# Fitting a helical minibinder to a bacterial phosphoesterase

The surface covered by the binder is made mostly of loops. One loop offers an exposed leucine, a glycine and an aspartate, while a phenylalanine and several histidines lie nearby and the adjoining helices supply positive charges. The target is a phosphoesterase from Tissierellia bacterium, and its sequence may represent a single domain.

Target sequence: MKVLVISDSHGDQKTVEEIIRKEKPDLSLHLGDFGRDLKEGISVRGNCDGLSHFPLKRILELKGHRIMMSHGHKEGVKRGLNNLYYHAKEQGVNIVLFGHTHLPLQERIGDILFLNPGSVSLPPPGRKGSYLILELEQGKIEAQFEQIMD

The binder is a 91-residue minibinder with four helices.

Starting binder sequence: QKKLIKLAKKQKALINKGDDALYELAKALGKGGKKISKKKIDKMFDRMVKILDEIIKVAKEIGDFDRLASMPETKENKDKFIKELVEDSNN

This is the structural model for those sequences.
Amino acid sequence: MKVLVISDSHGDQKTVEEIIRKEKPDLSLHLGDFGRDLKEGISVRGNCDGLSHFPLKRILELKGHRIMMSHGHKEGVKRGLNNLYYHAKEQGVNIVLFGHTHLPLQERIGDILFLNPGSVSLPPPGRKGSYLILELEQGKIEAQFEQIMD
Amino acid sequence: QKKLIKLAKKQKALINKGDDALYELAKALGKGGKKISKKKIDKMFDRMVKILDEIIKVAKEIGDFDRLASMPETKENKDKFIKELVEDSNN
Repeated sequence: MKVLVISDSHGDQKTVEEIIRKEKPDLSLHLGDFGRDLKEGISVRGNCDGLSHFPLKRILELKGHRIMMSHGHKEGVKRGLNNLYYHAKEQGVNIVLFGHTHLPLQERIGDILFLNPGSVSLPPPGRKGSYLILELEQGKIEAQFEQIMD
Repeated sequence: QKKLIKLAKKQKALINKGDDALYELAKALGKGGKKISKKKIDKMFDRMVKILDEIIKVAKEIGDFDRLASMPETKENKDKFIKELVEDSNN
């Protein structure tokens, strides 16, 4: 199962559509900050999605994986992953997808894999925009970070 | 019902318009933002209040009780609501 994970697209719907056309994922996930840039898929609310109906968190069951989606702004992810980890433990998830920092990240803490795709449109200075491809099977996960090229 | 579909499209458009206006206001008030007059900031707040009023009106017409429950009723609470959204946007 091929899953596209994007975040922090900040109104760049065209680039989001180009990524989907290129990758042809089975499912697309948006981790917030203009989740409306994703026409079809599952979105959570970022700090810039103030009036949107997106939930702050989602729990997904995919190919035997229990996955938490959270933008991370309420958990203070810019200061560290401690609060997000605590919430993930409470929910019994093995994968956490988060955004907000605009920085790609892959880190395993205990039995939980933390993944941040970075920002589609607002990467840090000197970096390209990015997204994440997950290949999910029963008992297997492969994460591949992709750069958005000009 | 064609009427409900039309109202739902209007609601989505108003929410998007509100989030766009909020993003502009948050940028004007955030760090790294250019210096903007108090008069222009007040106009941007007034625009947000007008958009909130339209969202409330459409929510009443649809019967969107969850949205109505989350929306401020008084002018003072609308100003507080907008300030909290700006702080979240700049966090």

Every structure and outcome here comes from computer prediction, with no laboratory measurement behind it. Each trial applies one or more edits to the current lead, the best design so far, and is compared with it. Edits always refer to binder residues.

## Helices 1 and 4 of the binder

Trial 1 combines Y23H, S89A and N90Q, which together are expected to reduce affinity. In the starting design, Y23 of helix 1 rests against the target's F34 and C48. On helix 4, the backbone of S89 hydrogen bonds to target N47, which N90 only grazes. The variant cannot be placed reliably on the target. A smaller, more polar ring at position 23 may cover F34 less well, but the three edits cannot be separated.

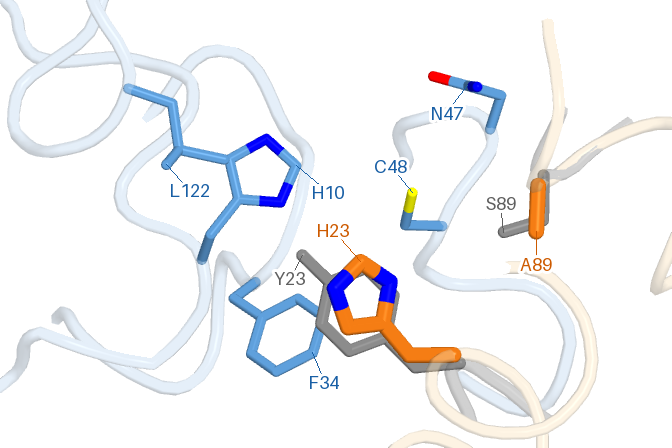
Y23H and S89A near target H10, F34, N47 and C48, with old side chains in gray, new ones in orange and target residues in blue. Here and below, any dashes link polar atoms that lie close in one sampled model; some don't hold up in repeat predictions, and the text doesn't count them.

In trial 2, N90L leaves predicted affinity essentially unchanged. The asparagine hardly reaches target N47, and the leucine finds no consistent partner. Nearby, binder S89 gains a hydrogen bond to the target's N47 backbone, and the backbone of binder N91 gains one to target K78, without evident benefit. The edit is not kept.

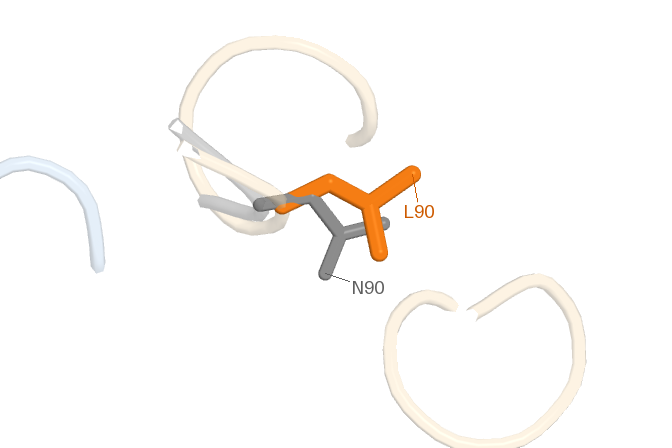
N90L, with no target residue near enough to be drawn.

Trial 3 makes N16Q in helix 1, and affinity is expected to fall. N16 lies against target R36 and hydrogen bonds to it through its backbone. Glutamine preserves both the backbone and the amide, yet the variant's pose is uncertain. Its extra methylene may fit poorly beside the arginine, although the contacts offer no firm explanation.

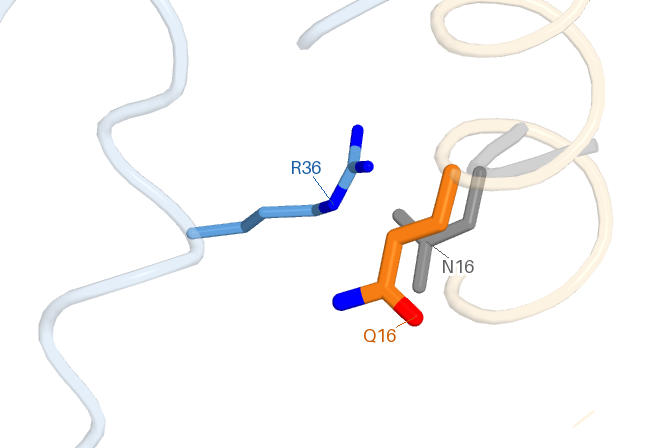
N16Q beside target R36.

Trial 4 brings together D20G, F81I and L85M, a set expected to reduce affinity. Binder D20 forms a salt bridge with target R36, while F81 and L85 of helix 4 nestle against target L51, with L85 also covering G50. No dependable pose emerges for the variant. Glycine removes the charge and tends to destabilize helices, and the other edits reshape a hydrophobic patch, so any of them could contribute.

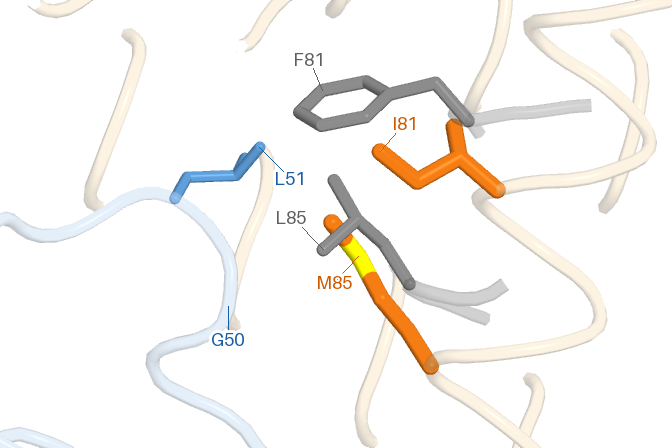
L85M and F81I near target G50 and L51.

For trial 5, the edits are I15K, L85D and N91L, and a large reduction in affinity is expected. Binder I15 and L85 both touch target L51, and the terminal N91 hydrogen bonds through its backbone to target H100. The model finds no convincing placement for the variant. Putting charges beside an exposed leucine is a plausible cause, since burying them means stripping away their water, but no edit is isolated here.

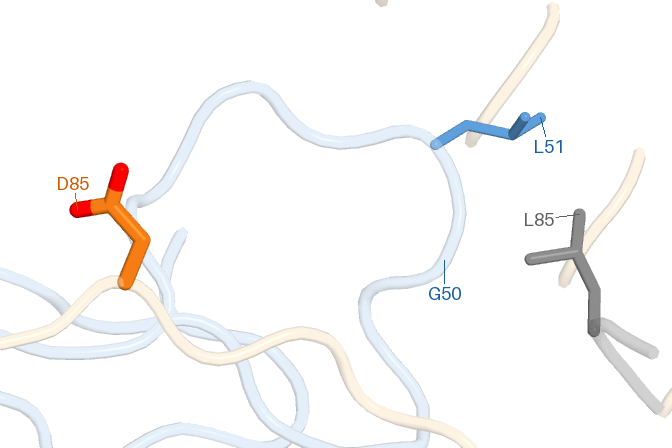
L85D near target G50 and L51, with the variant laid onto the earlier design's pose.

## The target's F34 and R36 patch

Trial 6 tests Y23A alone, which is expected to reduce affinity sharply. Alanine's methyl group cannot replace the broad ring that covers target F34 and C48, and the binder's position becomes uncertain. This single edit suggests that the ring is a major support for the interface.

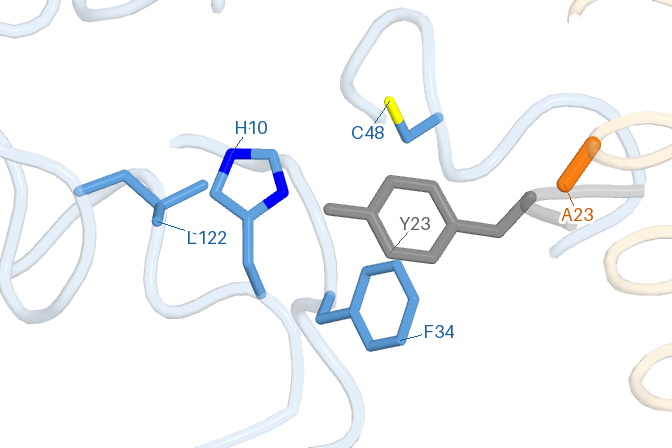
Y23A facing target H10, F34, C48 and L122.

With D20L in trial 7, predicted affinity declines. Leucine suits a helix well but cannot reproduce the aspartate's salt bridge to target R36, and the variant has no well-defined pose. The likely lesson is that this arginine needs a charged partner more than a hydrophobic neighbour.

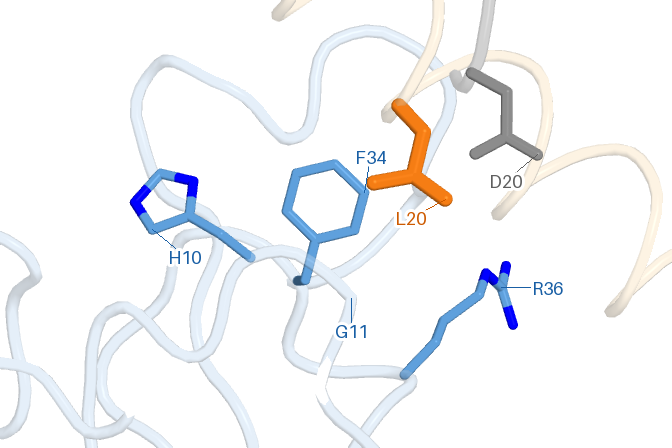
D20L near target H10, G11, F34 and R36.

## The binder's C-terminal end and the target's L51 region

Trial 8 introduces N91D, with no appreciable effect expected on affinity. The aspartate retains the backbone hydrogen bond to target H100, and binder S89 picks up a bond to the target's N47 backbone. A contact made by the main chain can survive a side-chain swap, which may explain the indifference. The edit is set aside.

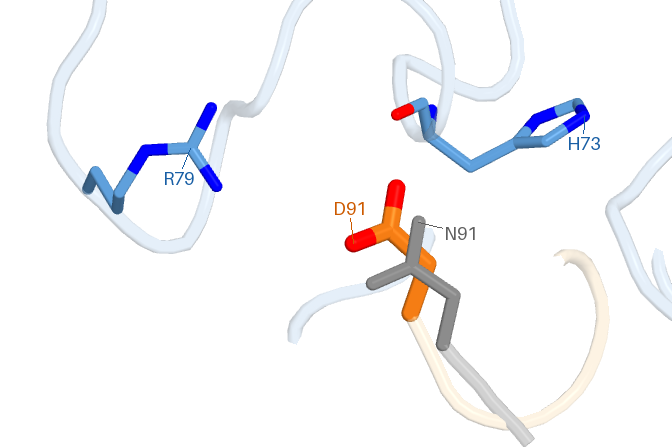
N91D near target H73 and R79.

In trial 9, I15V is expected to leave affinity about where it is. Valine is one carbon smaller than isoleucine, but it is also branched and hydrophobic, and it still meets target L51. This helix 1 position appears to tolerate a little trimming. The current lead keeps isoleucine.

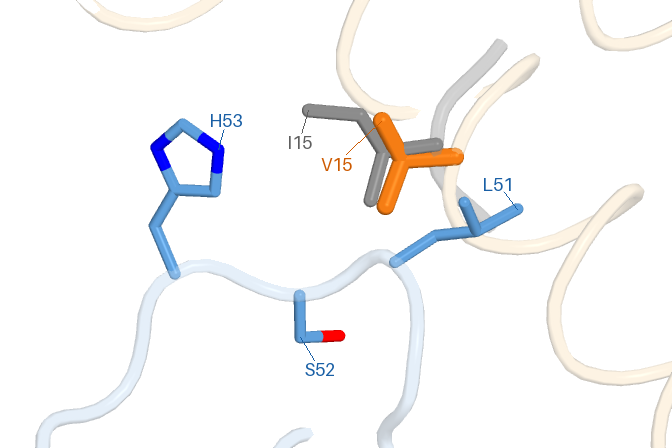
I15V near target L51, S52 and H53.

Trial 10 makes S89Y, and the expected result is lower affinity. Serine's contact with target N47 runs through the binder backbone, which tyrosine could in principle preserve. Nevertheless, the variant does not settle into a reliable pose. The large, rigid ring may be hard to accommodate so close to the target loop.

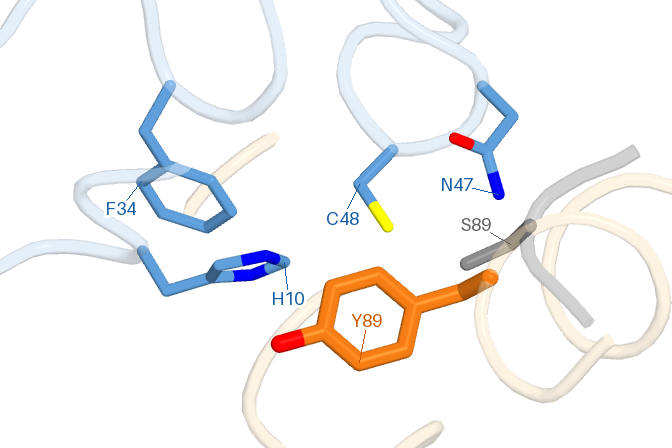
S89Y near target H10, F34, N47 and C48.

Trial 11 combines D20W, Y23L and R67W, and these are expected to reduce affinity. In the current lead, R67 of helix 3 lies along target H53 and hydrogen bonds both to it and to the target's L51 backbone. Tryptophan lacks arginine's flexible reach and its array of donors. However, the variant also gives up the acid facing target R36 and the ring facing F34, and its pose is unresolved, so the role of R67W remains open.

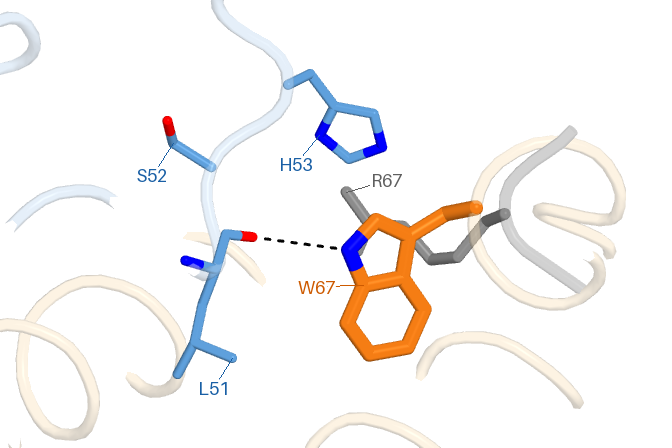
R67W near target L51, S52 and H53.

The edits in trial 12 are D20G, D64T and R67Y, for which a steep drop in affinity is expected. Binder D64, in a loop, only brushes target H53, whereas D20 and R67 make the polar contacts already described. Again there is no trustworthy pose. Disrupting the links to both target R36 and H53 could account for the loss, though the individual contributions are unknown. The starting design remains the current lead.

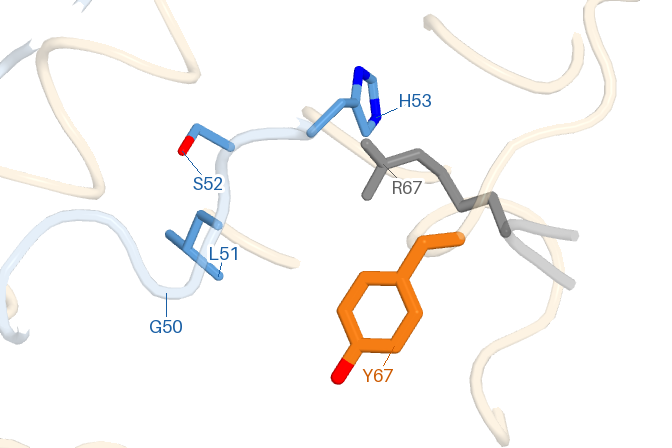
R67Y near target G50, L51, S52 and H53.

## Along the target loop from N47 to S52

Trial 13 makes D88E in helix 4, an edit expected to enhance affinity. The aspartate forms a salt bridge with target K74 and a backbone hydrogen bond to target N47. Glutamate keeps both, while also settling against N47 and hydrogen bonding to target H73. The extra methylene seems to give the same charge a more useful reach. D88E is carried forward into the current lead.

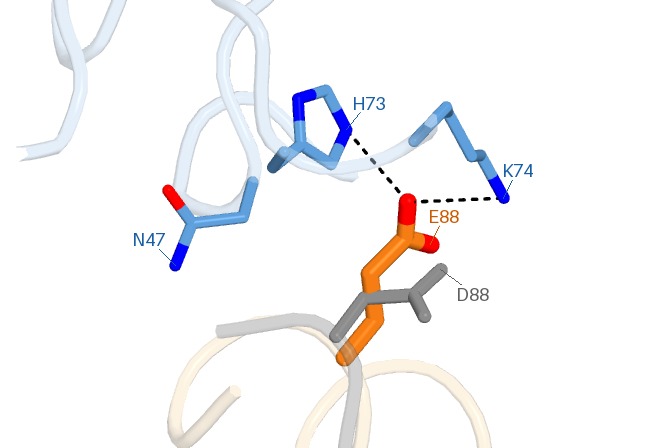
D88E among target N47, H73 and K74.

In trial 14, S89N brings no clear change in expected affinity. Asparagine maintains the backbone hydrogen bond to target N47 and adds contact with target C48. There is evidently room in the model for something larger than serine, though this added contact yields no clear gain. Serine stays.

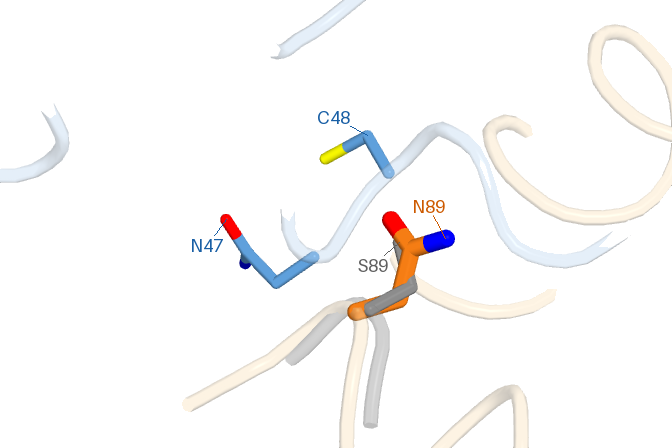
S89N beside target N47 and C48.

Trial 15 turns to helix 1 with D19Q, and affinity is expected to rise. In the current lead, D19 touches target D49 and L51 and hydrogen bonds to the target backbone from G50 to S52, as well as to the S52 side chain. It also places its negative charge close to that of D49. Glutamine gives up the old bonds, hydrogen bonds to D49 itself and leans against target F34.

Elsewhere, binder Y23 gains a hydrogen bond to target H10 and binder S89 gains bonds to the target's N47 backbone, while binder E88 loses its bond to H73. Replacing charge repulsion with a compatible polar contact probably outweighs the bonds surrendered. D19Q joins D88E in the current lead.

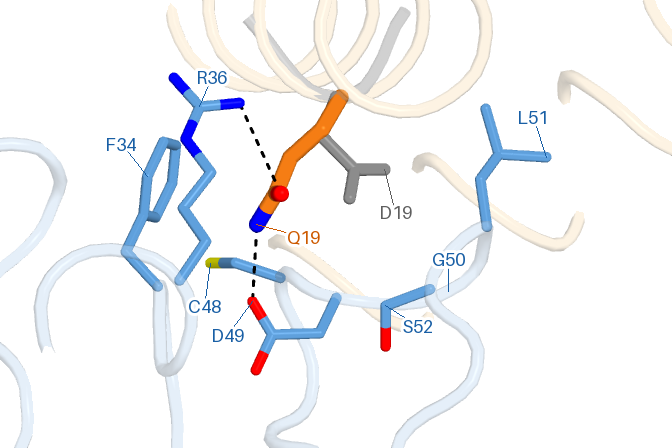
D19Q near target F34, R36 and the loop from C48 to S52.

In trial 16, I15Y is expected to reduce affinity greatly. Tyrosine still touches target L51, but binder F81 loses its contact with that leucine, and binder R67 loses its hydrogen bond to the L51 backbone. The bulky ring appears to displace its neighbours. Since valine is tolerated here, the position seems to call for a compact side chain. The edit is dropped.

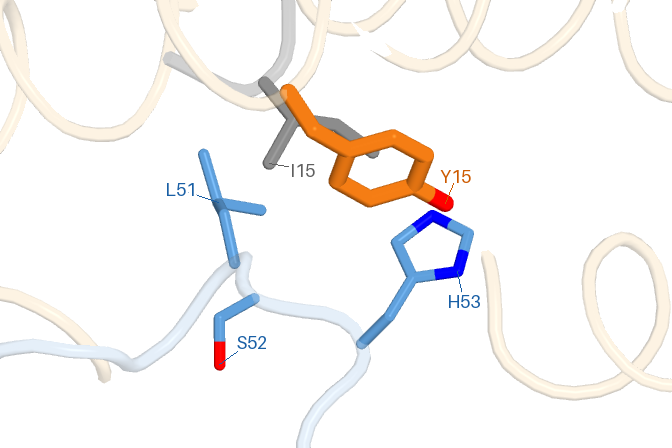
I15Y near target L51, S52 and H53.

Trial 17 combines I55M, S89I and N91M, which are expected to enhance affinity. On helix 2, I55 has no persistent target contact, whereas the longer methionine reaches target L51. Binder I89 keeps serine's backbone hydrogen bond to target N47 and the contact with C48 seen in the current lead, although the bonds to the N47 backbone disappear. At the terminus, M91 retains the backbone bond that N91 now makes to target K78 and adds contact with target H73.

Extra nonpolar coverage is a reasonable explanation, but no single edit can be given the credit. All three enter the current lead.

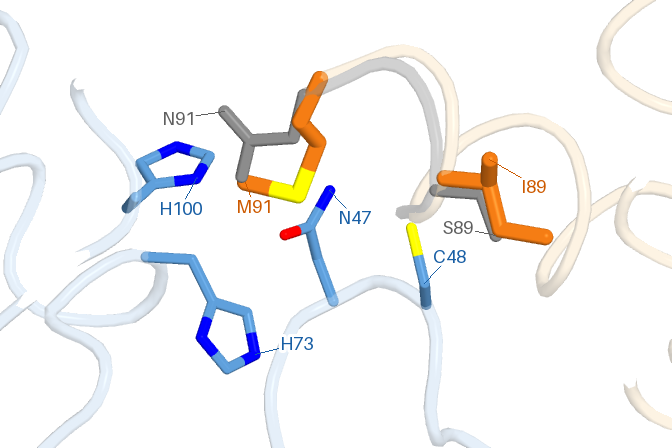
N91M and S89I near target N47, C48, H73 and H100.

Trial 18 applies N16A, Q19K and M91N, and expected affinity falls markedly. In the current lead, N16 lies against target R36 and bonds to it through its backbone, and M91 touches target H73. Q19 contacts target F34 and hydrogen bonds to R36, D49 and the C48 backbone. The variant cannot be positioned with any certainty. Lysine might pair with D49, but it cannot accept hydrogen bonds and would bring positive charge near R36. The shorter side chains at 16 and 91 could also contribute. None of these edits is retained.

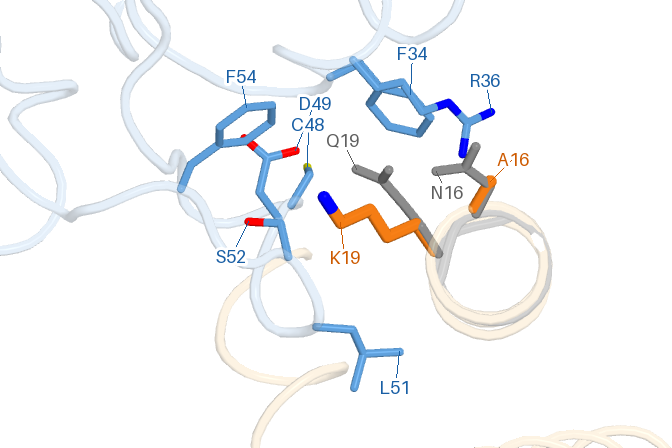
Q19K and N16A near target F34, R36, C48 and D49, with the variant laid onto the earlier design's pose.

## The interface as a whole

The best design is the product of trial 17, carrying D19Q, I55M, D88E, S89I and N91M. Its interface is modelled with confidence, and its predicted affinity is far higher than that of the starting design.

Final binder sequence: QKKLIKLAKKQKALINKGQDALYELAKALGKGGKKISKKKIDKMFDRMVKILDEMIKVAKEIGDFDRLASMPETKENKDKFIKELVEEINM

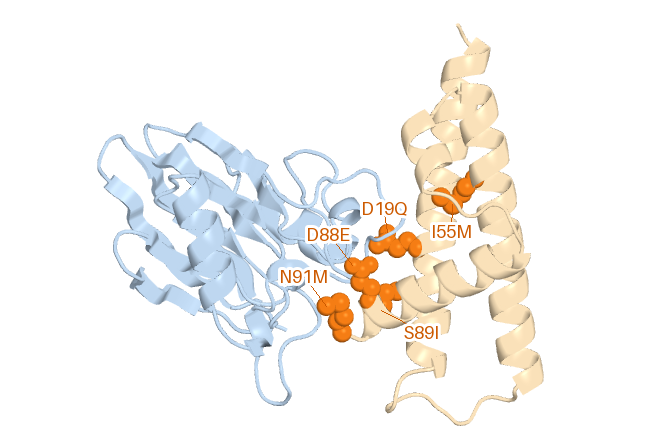
The final complex, with the target in pale blue, the binder in pale orange and side chains that differ from the start as orange spheres.

The predictions favor a close hydrophobic fit around target L51, supplied by binder I15, M55, F81 and L85, with a compact side chain such as isoleucine or valine at 15. Next to this cluster, binder R67 bonds to the target's L51 backbone and H53, and binder D64 also bonds to H53. Neither was edited alone, so their importance is less certain.

Along helix 1, the predictions favor tyrosine at 23 to cover target F34 and C48, an acid at 20 to pair with target R36, asparagine at 16, and a neutral amide at 19 that can bond to both R36 and D49. At the C-terminal end, they favor glutamate at 88 to reach target K74 and N47. Isoleucine at 89 and methionine at 91 are supported as a group with M55, while position 90 appears to contribute little.

The changes to avoid, on these predictions, are tyrosine at 15 or 89, a longer amide at 16, loss of the ring at 23 or the charge at 20, and an acid at 19 facing target D49. Charged side chains within the cluster around L51 also look unfavorable, although that evidence comes only from combined edits.